Editing a minibinder against a protein deglycase

The starting design was an 82-residue helical minibinder, modelled with its first and third helices lying against an animal protein deglycase.

Target sequence: MAGKKALVILAKGAEEMETVIPTDVMRRAGIKVIVAGLTGKDPVQCSRDVLICPDASLDEARSQGPYDVVVLPGGNLGAQNLSESSAVKEVLKEQDARKGLIAAICAGPTALTVHGIGIGKNLTTHPLAKDKIVNGAMWGK

Starting binder sequence: SYYFSFEEFISLSSILLAIAYMLLDKSPEENKEELEELIEEMEDFIVEVEENGSDDIDYDEALDYMEDLMERAIQVFLRDDN

Folding the sequences together gives this model.
Amino acid sequence: MAGKKALVILAKGAEEMETVIPTDVMRRAGIKVIVAGLTGKDPVQCSRDVLICPDASLDEARSQGPYDVVVLPGGNLGAQNLSESSAVKEVLKEQDARKGLIAAICAGPTALTVHGIGIGKNLTTHPLAKDKIVNGAMWGK
Amino acid sequence: SYYFSFEEFISLSSILLAIAYMLLDKSPEENKEELEELIEEMEDFIVEVEENGSDDIDYDEALDYMEDLMERAIQVFLRDDN
């Protein structure tokens, strides 16, 4: 099962567990996970003041694609920072265009709405998860 | 529950379910039925928690159960027939 890759985009104010738990679970599954810092490789102050060191900057991580899944952690400030980023907009548009999976969590769906990412055809989920994904951007079945 | 609220349980469980659907999409056909069964268990449990959500639910234990289901899904995904 080589070649599975995931991108986790980490912004200031991100929710720590929504960053770390997906990363841990995916790495246990043998998926190559890159935790990419939105503004660079410096440690990121998360919503409960945990400092998380990204694996790479988002710019570096984009050159290492494509990714089977892109994860947008929640956290009110984190989601706002993701929503304001043109780089995130480009990443999400590229992922949606290749029909890749996007997993947006809690306030993460706000970034999908701001960047105008429509319904991902490769996105679907359990109804409970839909309450956390704006504009029906859901990962596929 | 002393770490997790209902909203945190739903959020984290939605992440785990999304990952499980990715594993299903990428798995060989012979493993898909077993993964689908695990995903159904995850979905049914989330629904059960939502329908029975009260101050008495221990969301830490509920999330532990979701993580156990996820671990089983990972093992099915990593199963390698020599």

Along the binder's first helix, L12, I15, L16 and I19 covered a largely nonpolar helical surface formed by the target's M17, E18, I21, P22, V25 and M26. Binder M22 reached the target's strand residues V69 and L101, while M70, I74 and L78 on the third helix covered target V25 and A29. Salt bridges joined binder E8 to target R48 and binder E71 to target R28.

All structures and outcomes here were computed, and none was checked by experiment. Each variant was made from the best design so far, called the reference, and edits always refer to binder positions.

Against the reference, S14T likely tied on binding. This first-helix serine had rested on target A129, whereas the threonine only grazed target T124 in a shifted pose. The added methyl group apparently found nothing useful to fill.

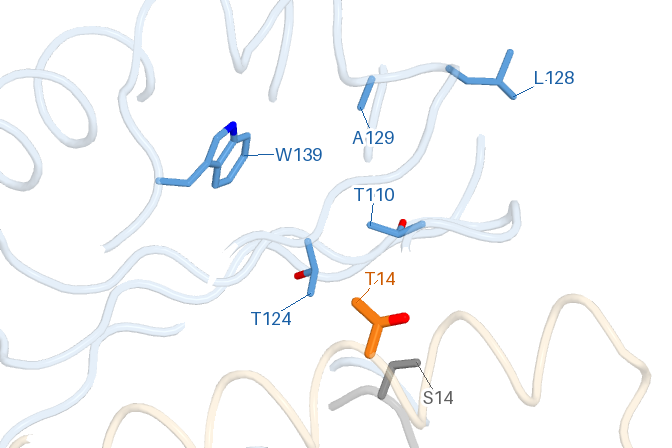
S14T near target T124 and A129, with the old side chain in gray, the new one in orange and target residues in blue. Throughout, dashed lines are the polar contacts of just the one model drawn; the discussion ignores those that don't recur across predictions.

Under E50K, predicted affinity stayed about level. The glutamate, on the second helix, had no lasting contact with the target, and the lysine merely brushed target I119 as the pose shifted. Charge seemed to matter little this far out.

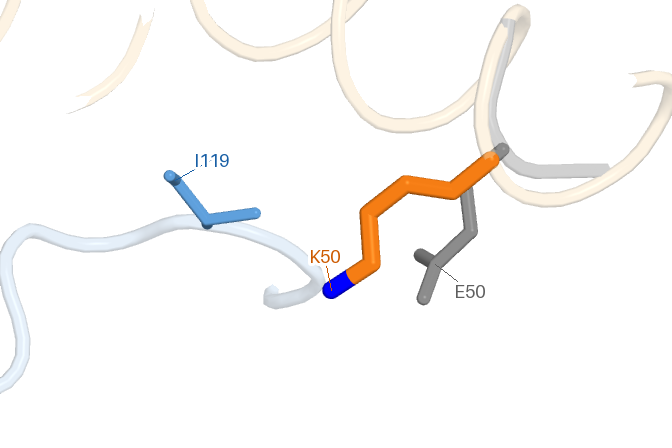
E50K near target I119, with the old binder laid onto the new pose.

Per the model, binding moved downward after E8W. The first-helix glutamate had paired with target R48, and the variant could not be placed with confidence. Tryptophan cannot form that salt bridge and needs much more room, so either lost charge or added bulk may have been responsible.

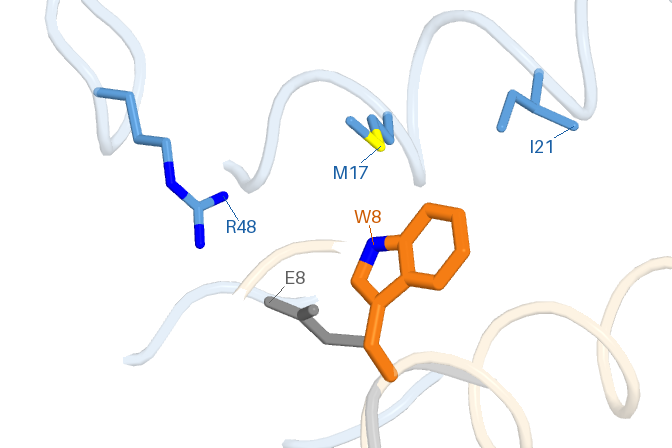
E8W laid onto the earlier pose, with target M17, I21 and R48.

S5T was predicted to be affinity-neutral. Neither serine nor threonine held a contact with the target from this loop before the first helix, so a conservative swap had little to act on.

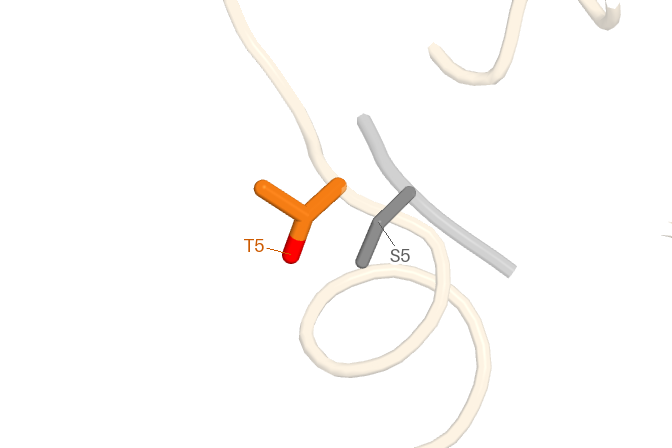
S5T, with no target residue close enough to be drawn.

I19F/E50M rendered the binder less potent in the prediction. I19 had sat against target P22, V25 and M26, while E50 had no settled partner, and the variant yielded no reliable pose. An aromatic ring crowding the middle of the interface is a plausible cause, though the two edits were not separated.

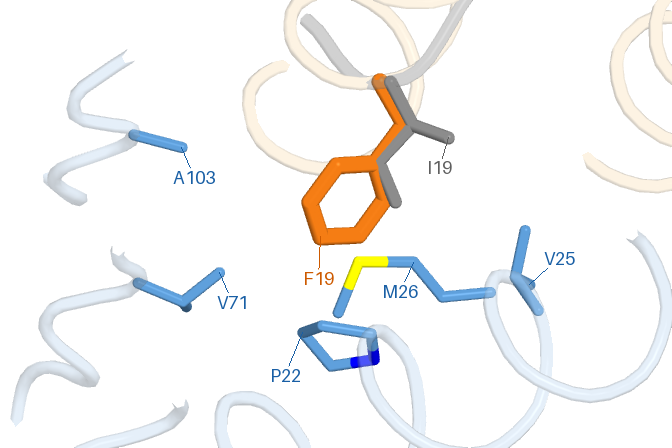
I19F with target P22, V25, M26, V71 and A103.

K26I likely won on binding, by a wide margin. The first-helix lysine had lain against target K4, placing like charges together. Isoleucine kept that contact, added a backbone hydrogen bond with K4 and packed against target D68. The pose shifted, bringing binder I15 onto target M17 and I21, and binder I19 onto I21 too. Binder F4 left target M17, binder L12 left target E18, and the E8 salt bridge disappeared, showing that it was dispensable in this pose. A compact, uncharged side chain probably let the helix settle better beside K4. This variant became the reference.

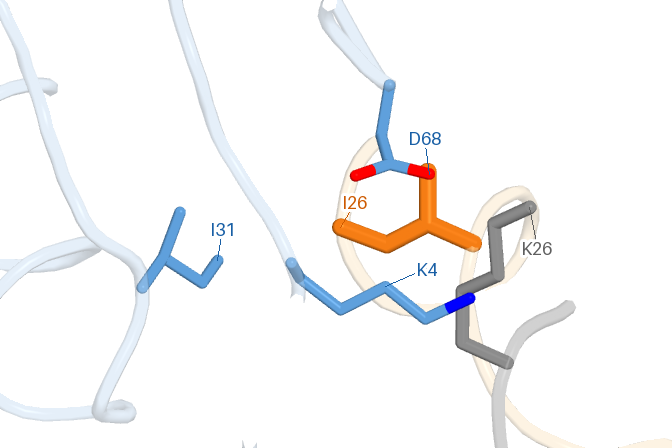
K26I with target K4, I31 and D68.

Under M22R, modelled affinity fell steeply. The first-helix methionine had nestled among target V69, V71, L101 and A103, and with arginine no dependable pose emerged. These nonpolar strand residues suit a flexible, oily side chain but offer nothing to offset the cost of burying a charge.

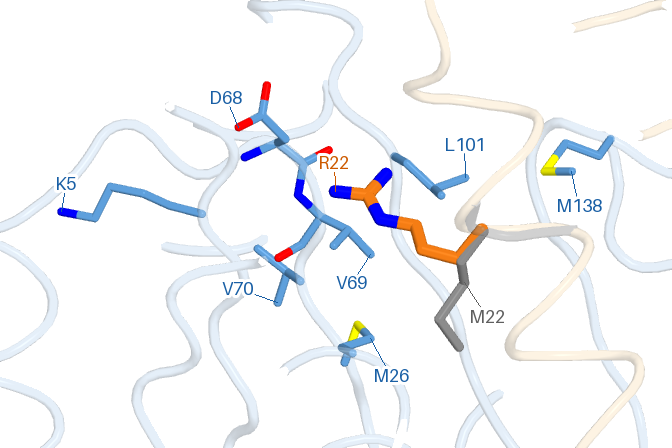
M22R laid onto the earlier pose, with target residues including M26, V69 and L101.

After F6Y, computed binding moved neither up nor down. Neither ring engaged the target consistently from the start of the first helix, so the new hydroxyl presumably went unused.

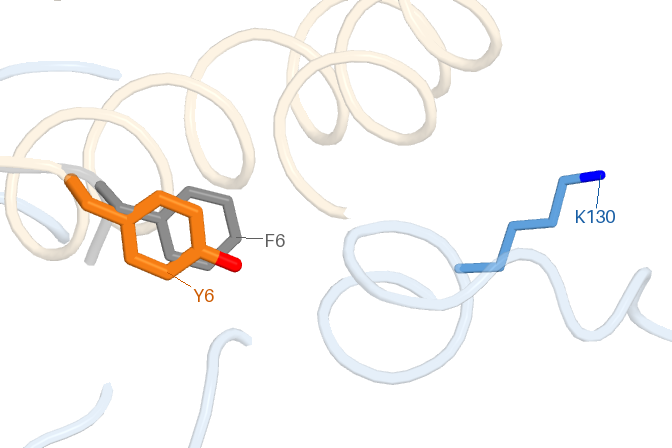
F6Y with target K130.

I19F/E43F was predicted to be strongly affinity-reducing. I19 had packed against target I21, P22 and V25, while E43, on the second helix, had hydrogen-bonded to target H126 and touched L128. The variant's placement was uncertain. Phenylalanine at 19 had now appeared in two losing variants, which suggested limited room, but losing the hydrogen bond could also have contributed.

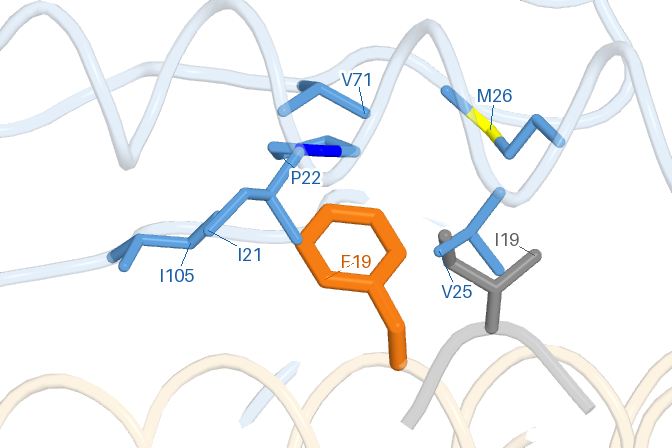
I19F with target I21, P22, V25 and M26.

D25E left the binder about as potent as before in the model. Both acids leaned on target L101 from the first helix. As the pose shifted, binder M22 gained target I105 and binder V47 lost target L128, changes that may have offset each other.

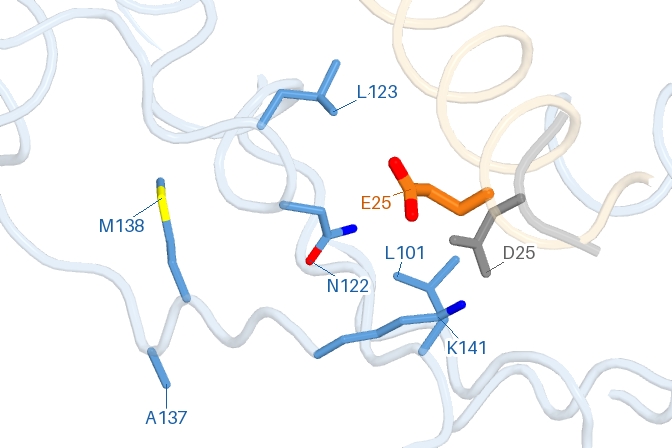
D25E with target residues including L101, M138 and K141.

Against the reference, L16R likely lost on binding. The first-helix leucine had lightly touched target I21 and V25, and arginine reached only I21. Binder I10 and A18 picked up target I133 and A137, so the contacts alone do not explain the loss. A charge may sit poorly beside this nonpolar surface, or leucine may support the binder's own fold.

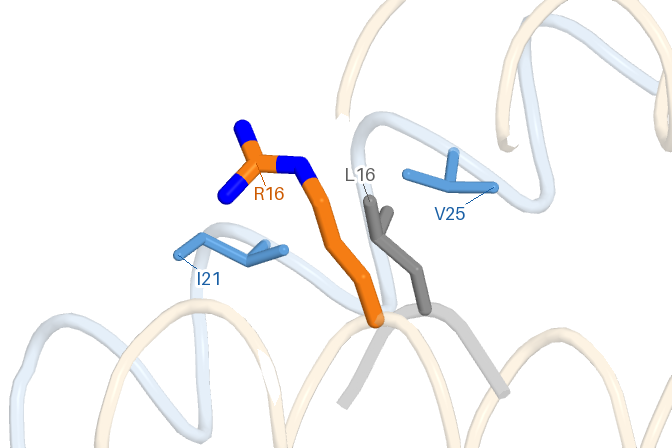
L16R with target I21 and V25.

Under L16G/I26L, expected affinity moved downward. Glycine gave up the light contacts at 16, and leucine at 26 kept target D68 but lost both the packing and the hydrogen bond with K4. The pose shifted, and binder Y21 came off target W139. Glycine tends to destabilize helices and leucine branches differently from isoleucine, so either edit could have been costly.

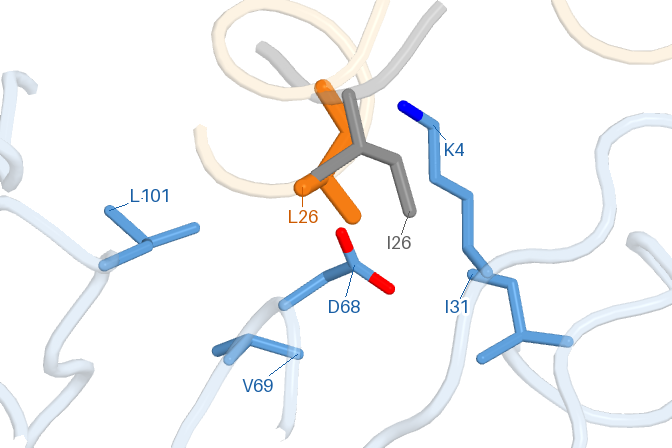
I26L with target K4, I31, D68, V69 and L101.

Per the model, V47F moved binding very little. The second-helix valine had touched target L128, while phenylalanine found no steady partner in the shifted pose. That peripheral contact appeared to be worth little.

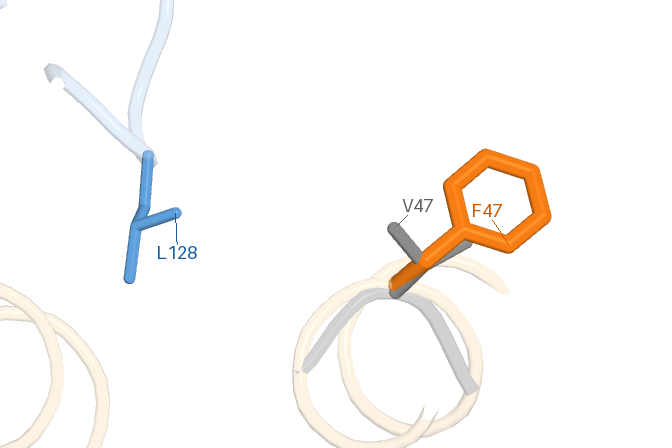
V47F with target L128.

D25E/L78K was predicted to be affinity-enhancing. Position 25 stayed on target L101, and lysine, like leucine before it, packed on target A29 from the third helix. The pose shifted, and binder V47 lost target L128. Since D25E alone had tied, the gain probably depended on L78K, by itself or in combination. The contacts do not show why, although lysine can pack with its carbon chain while keeping its charge in water. Both edits were carried forward.

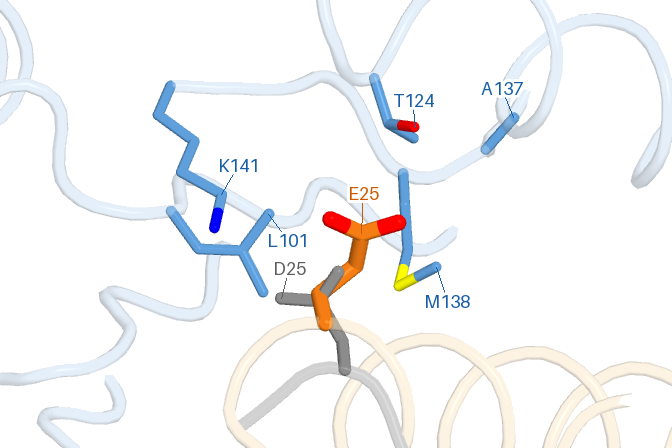
D25E with target residues including L101, A137 and M138.

S14T, tried on this new reference, left predicted potency essentially unchanged. Serine now just skimmed target L112, and threonine had no stable contact. Again this edge position seemed indifferent to an extra methyl group.

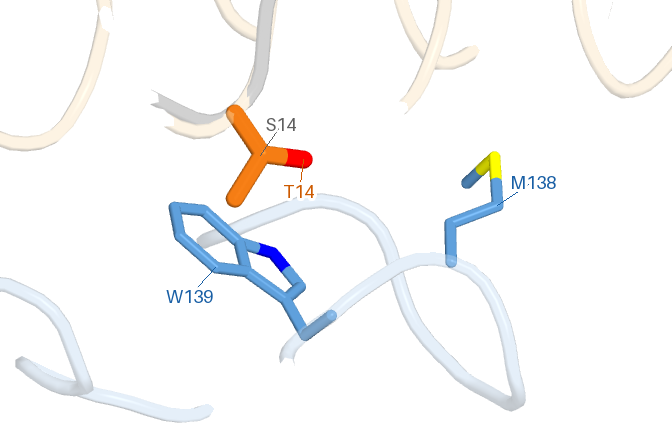
S14T near target M138 and W139, with the old binder laid onto the new pose.

I10L/Y21R likely tied with the reference on binding. Neither first-helix position had a persistent contact beforehand. In a shifted pose, leucine met target L112 and arginine met target V134, but these additions at the margin brought no evident benefit, and the edits were not kept.

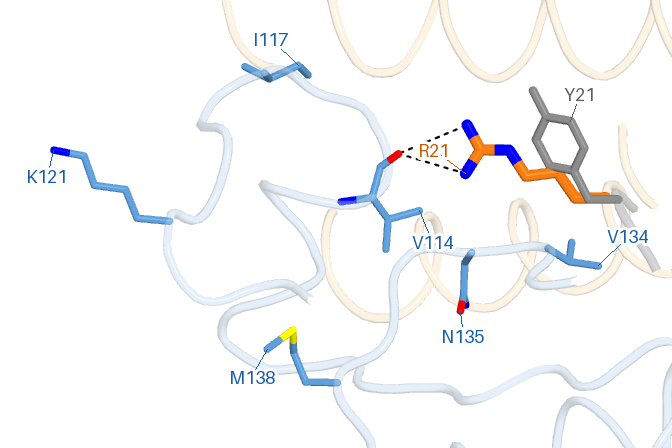
Y21R with target residues including V114, V134 and M138.

Under L23M/K78Y, computed affinity dropped sharply. Leucine 23, on the first helix, had grazed target A29 and I31, and methionine lost both. Tyrosine at 78 kept target A29 and added G30, so the contacts explain little of so large a fall. A bulky ring may suit this edge less well than lysine, or L23 may help hold the binder's helices together; the pair cannot tell us which.

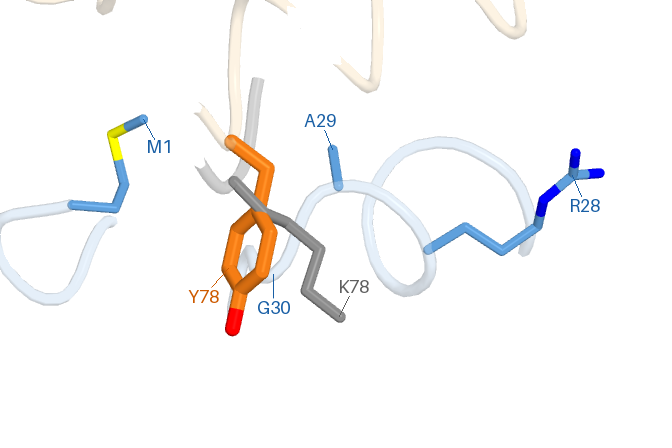
K78Y with target M1, R28, A29 and G30.

After I19T, modelled binding moved upward. Isoleucine had contacted target I21, P22 and V25, and threonine kept P22 and V25. The pose shifted, and binder I26 gained target V69. Threonine has the same branching with less bulk, so it may have let the first helix sit closer, consistent with the losses in both variants carrying phenylalanine here. This variant became the reference.

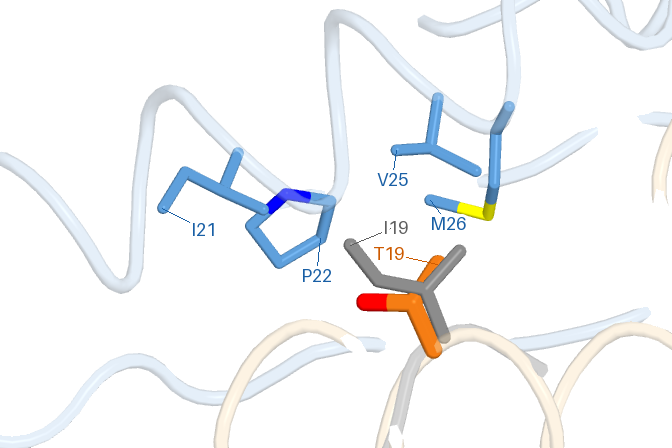
I19T with target I21, P22, V25 and M26.

I26R was predicted to be severely affinity-reducing. Isoleucine had provided the backbone hydrogen bond with target K4 and packed on D68 and V69. Arginine touched K4 and formed a salt bridge with D68, but lost the hydrogen bond and V69. In the shifted pose, binder I15 gained target I105 and binder K78 hydrogen-bonded to the backbone of target R28, while binder T19 lost P22 and binder M22 lost I105. As with the original lysine, a long, positive side chain beside K4 seemed to seat the helix poorly, even with a new salt bridge.

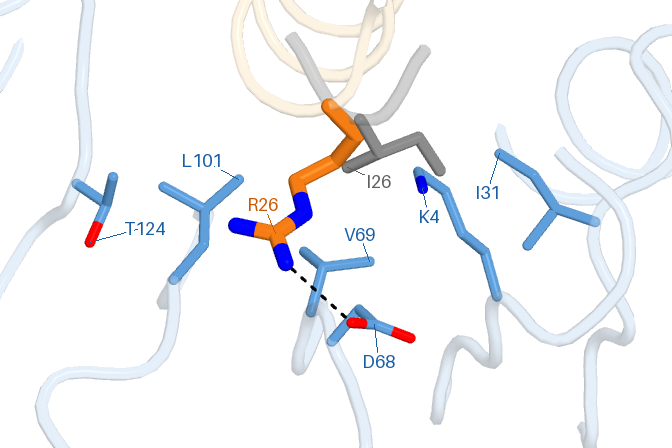
I26R with target residues including K4, D68 and V69.

The best design overall therefore carried I19T/D25E/K26I/L78K. It was predicted to bind far better than the starting design, with a confidently modelled interface.

Final binder sequence: SYYFSFEEFISLSSILLATAYMLLEISPEENKEELEELIEEMEDFIVEVEENGSDDIDYDEALDYMEDLMERAIQVFKRDDN

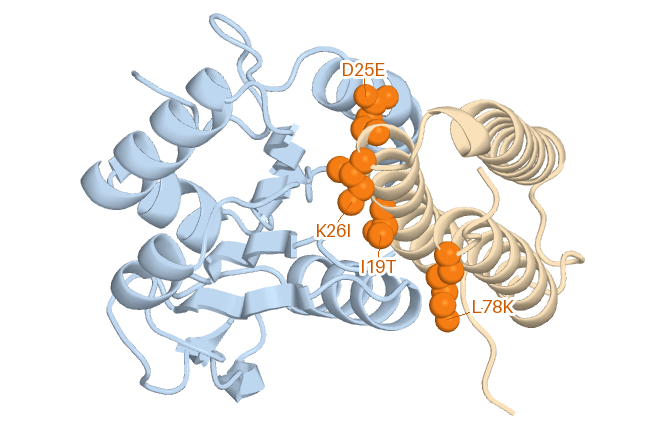
The whole final complex, with the target in pale blue, the binder in pale orange and the side chains that differ from the start as orange spheres.

For this target, the predictions favor a well-fitted, mostly nonpolar face on the binder's first helix. L12 and I15 cover the region around target M17, a small branched residue such as threonine at 19 fits against target P22 and V25, and methionine at 22 lies on target V69, V71, A103 and I105. Isoleucine at 26, beside target K4, D68 and V69, gave the largest predicted gain, while either acid served at 25, on target L101. On the third helix, M70, I74 and F77 cover target V25, A29 and I31, and E71 pairs with target R28, though none of these was varied. Lysine is favored at 78, on evidence from paired edits.

The predictions argue against arginine at 16 or 22, a positive charge at 26 and, in the starting pose, tryptophan at 8. Less certainly, because they came with other edits, they disfavor aromatic rings at 19, 43 and 78, glycine at 16, methionine at 23 and leucine at 26. The edits at peripheral positions 5, 6, 10, 14, 21 and 47, like the charge reversal at 50, made little difference. Fit along the central helix appeared to matter more than extra contacts around its edges.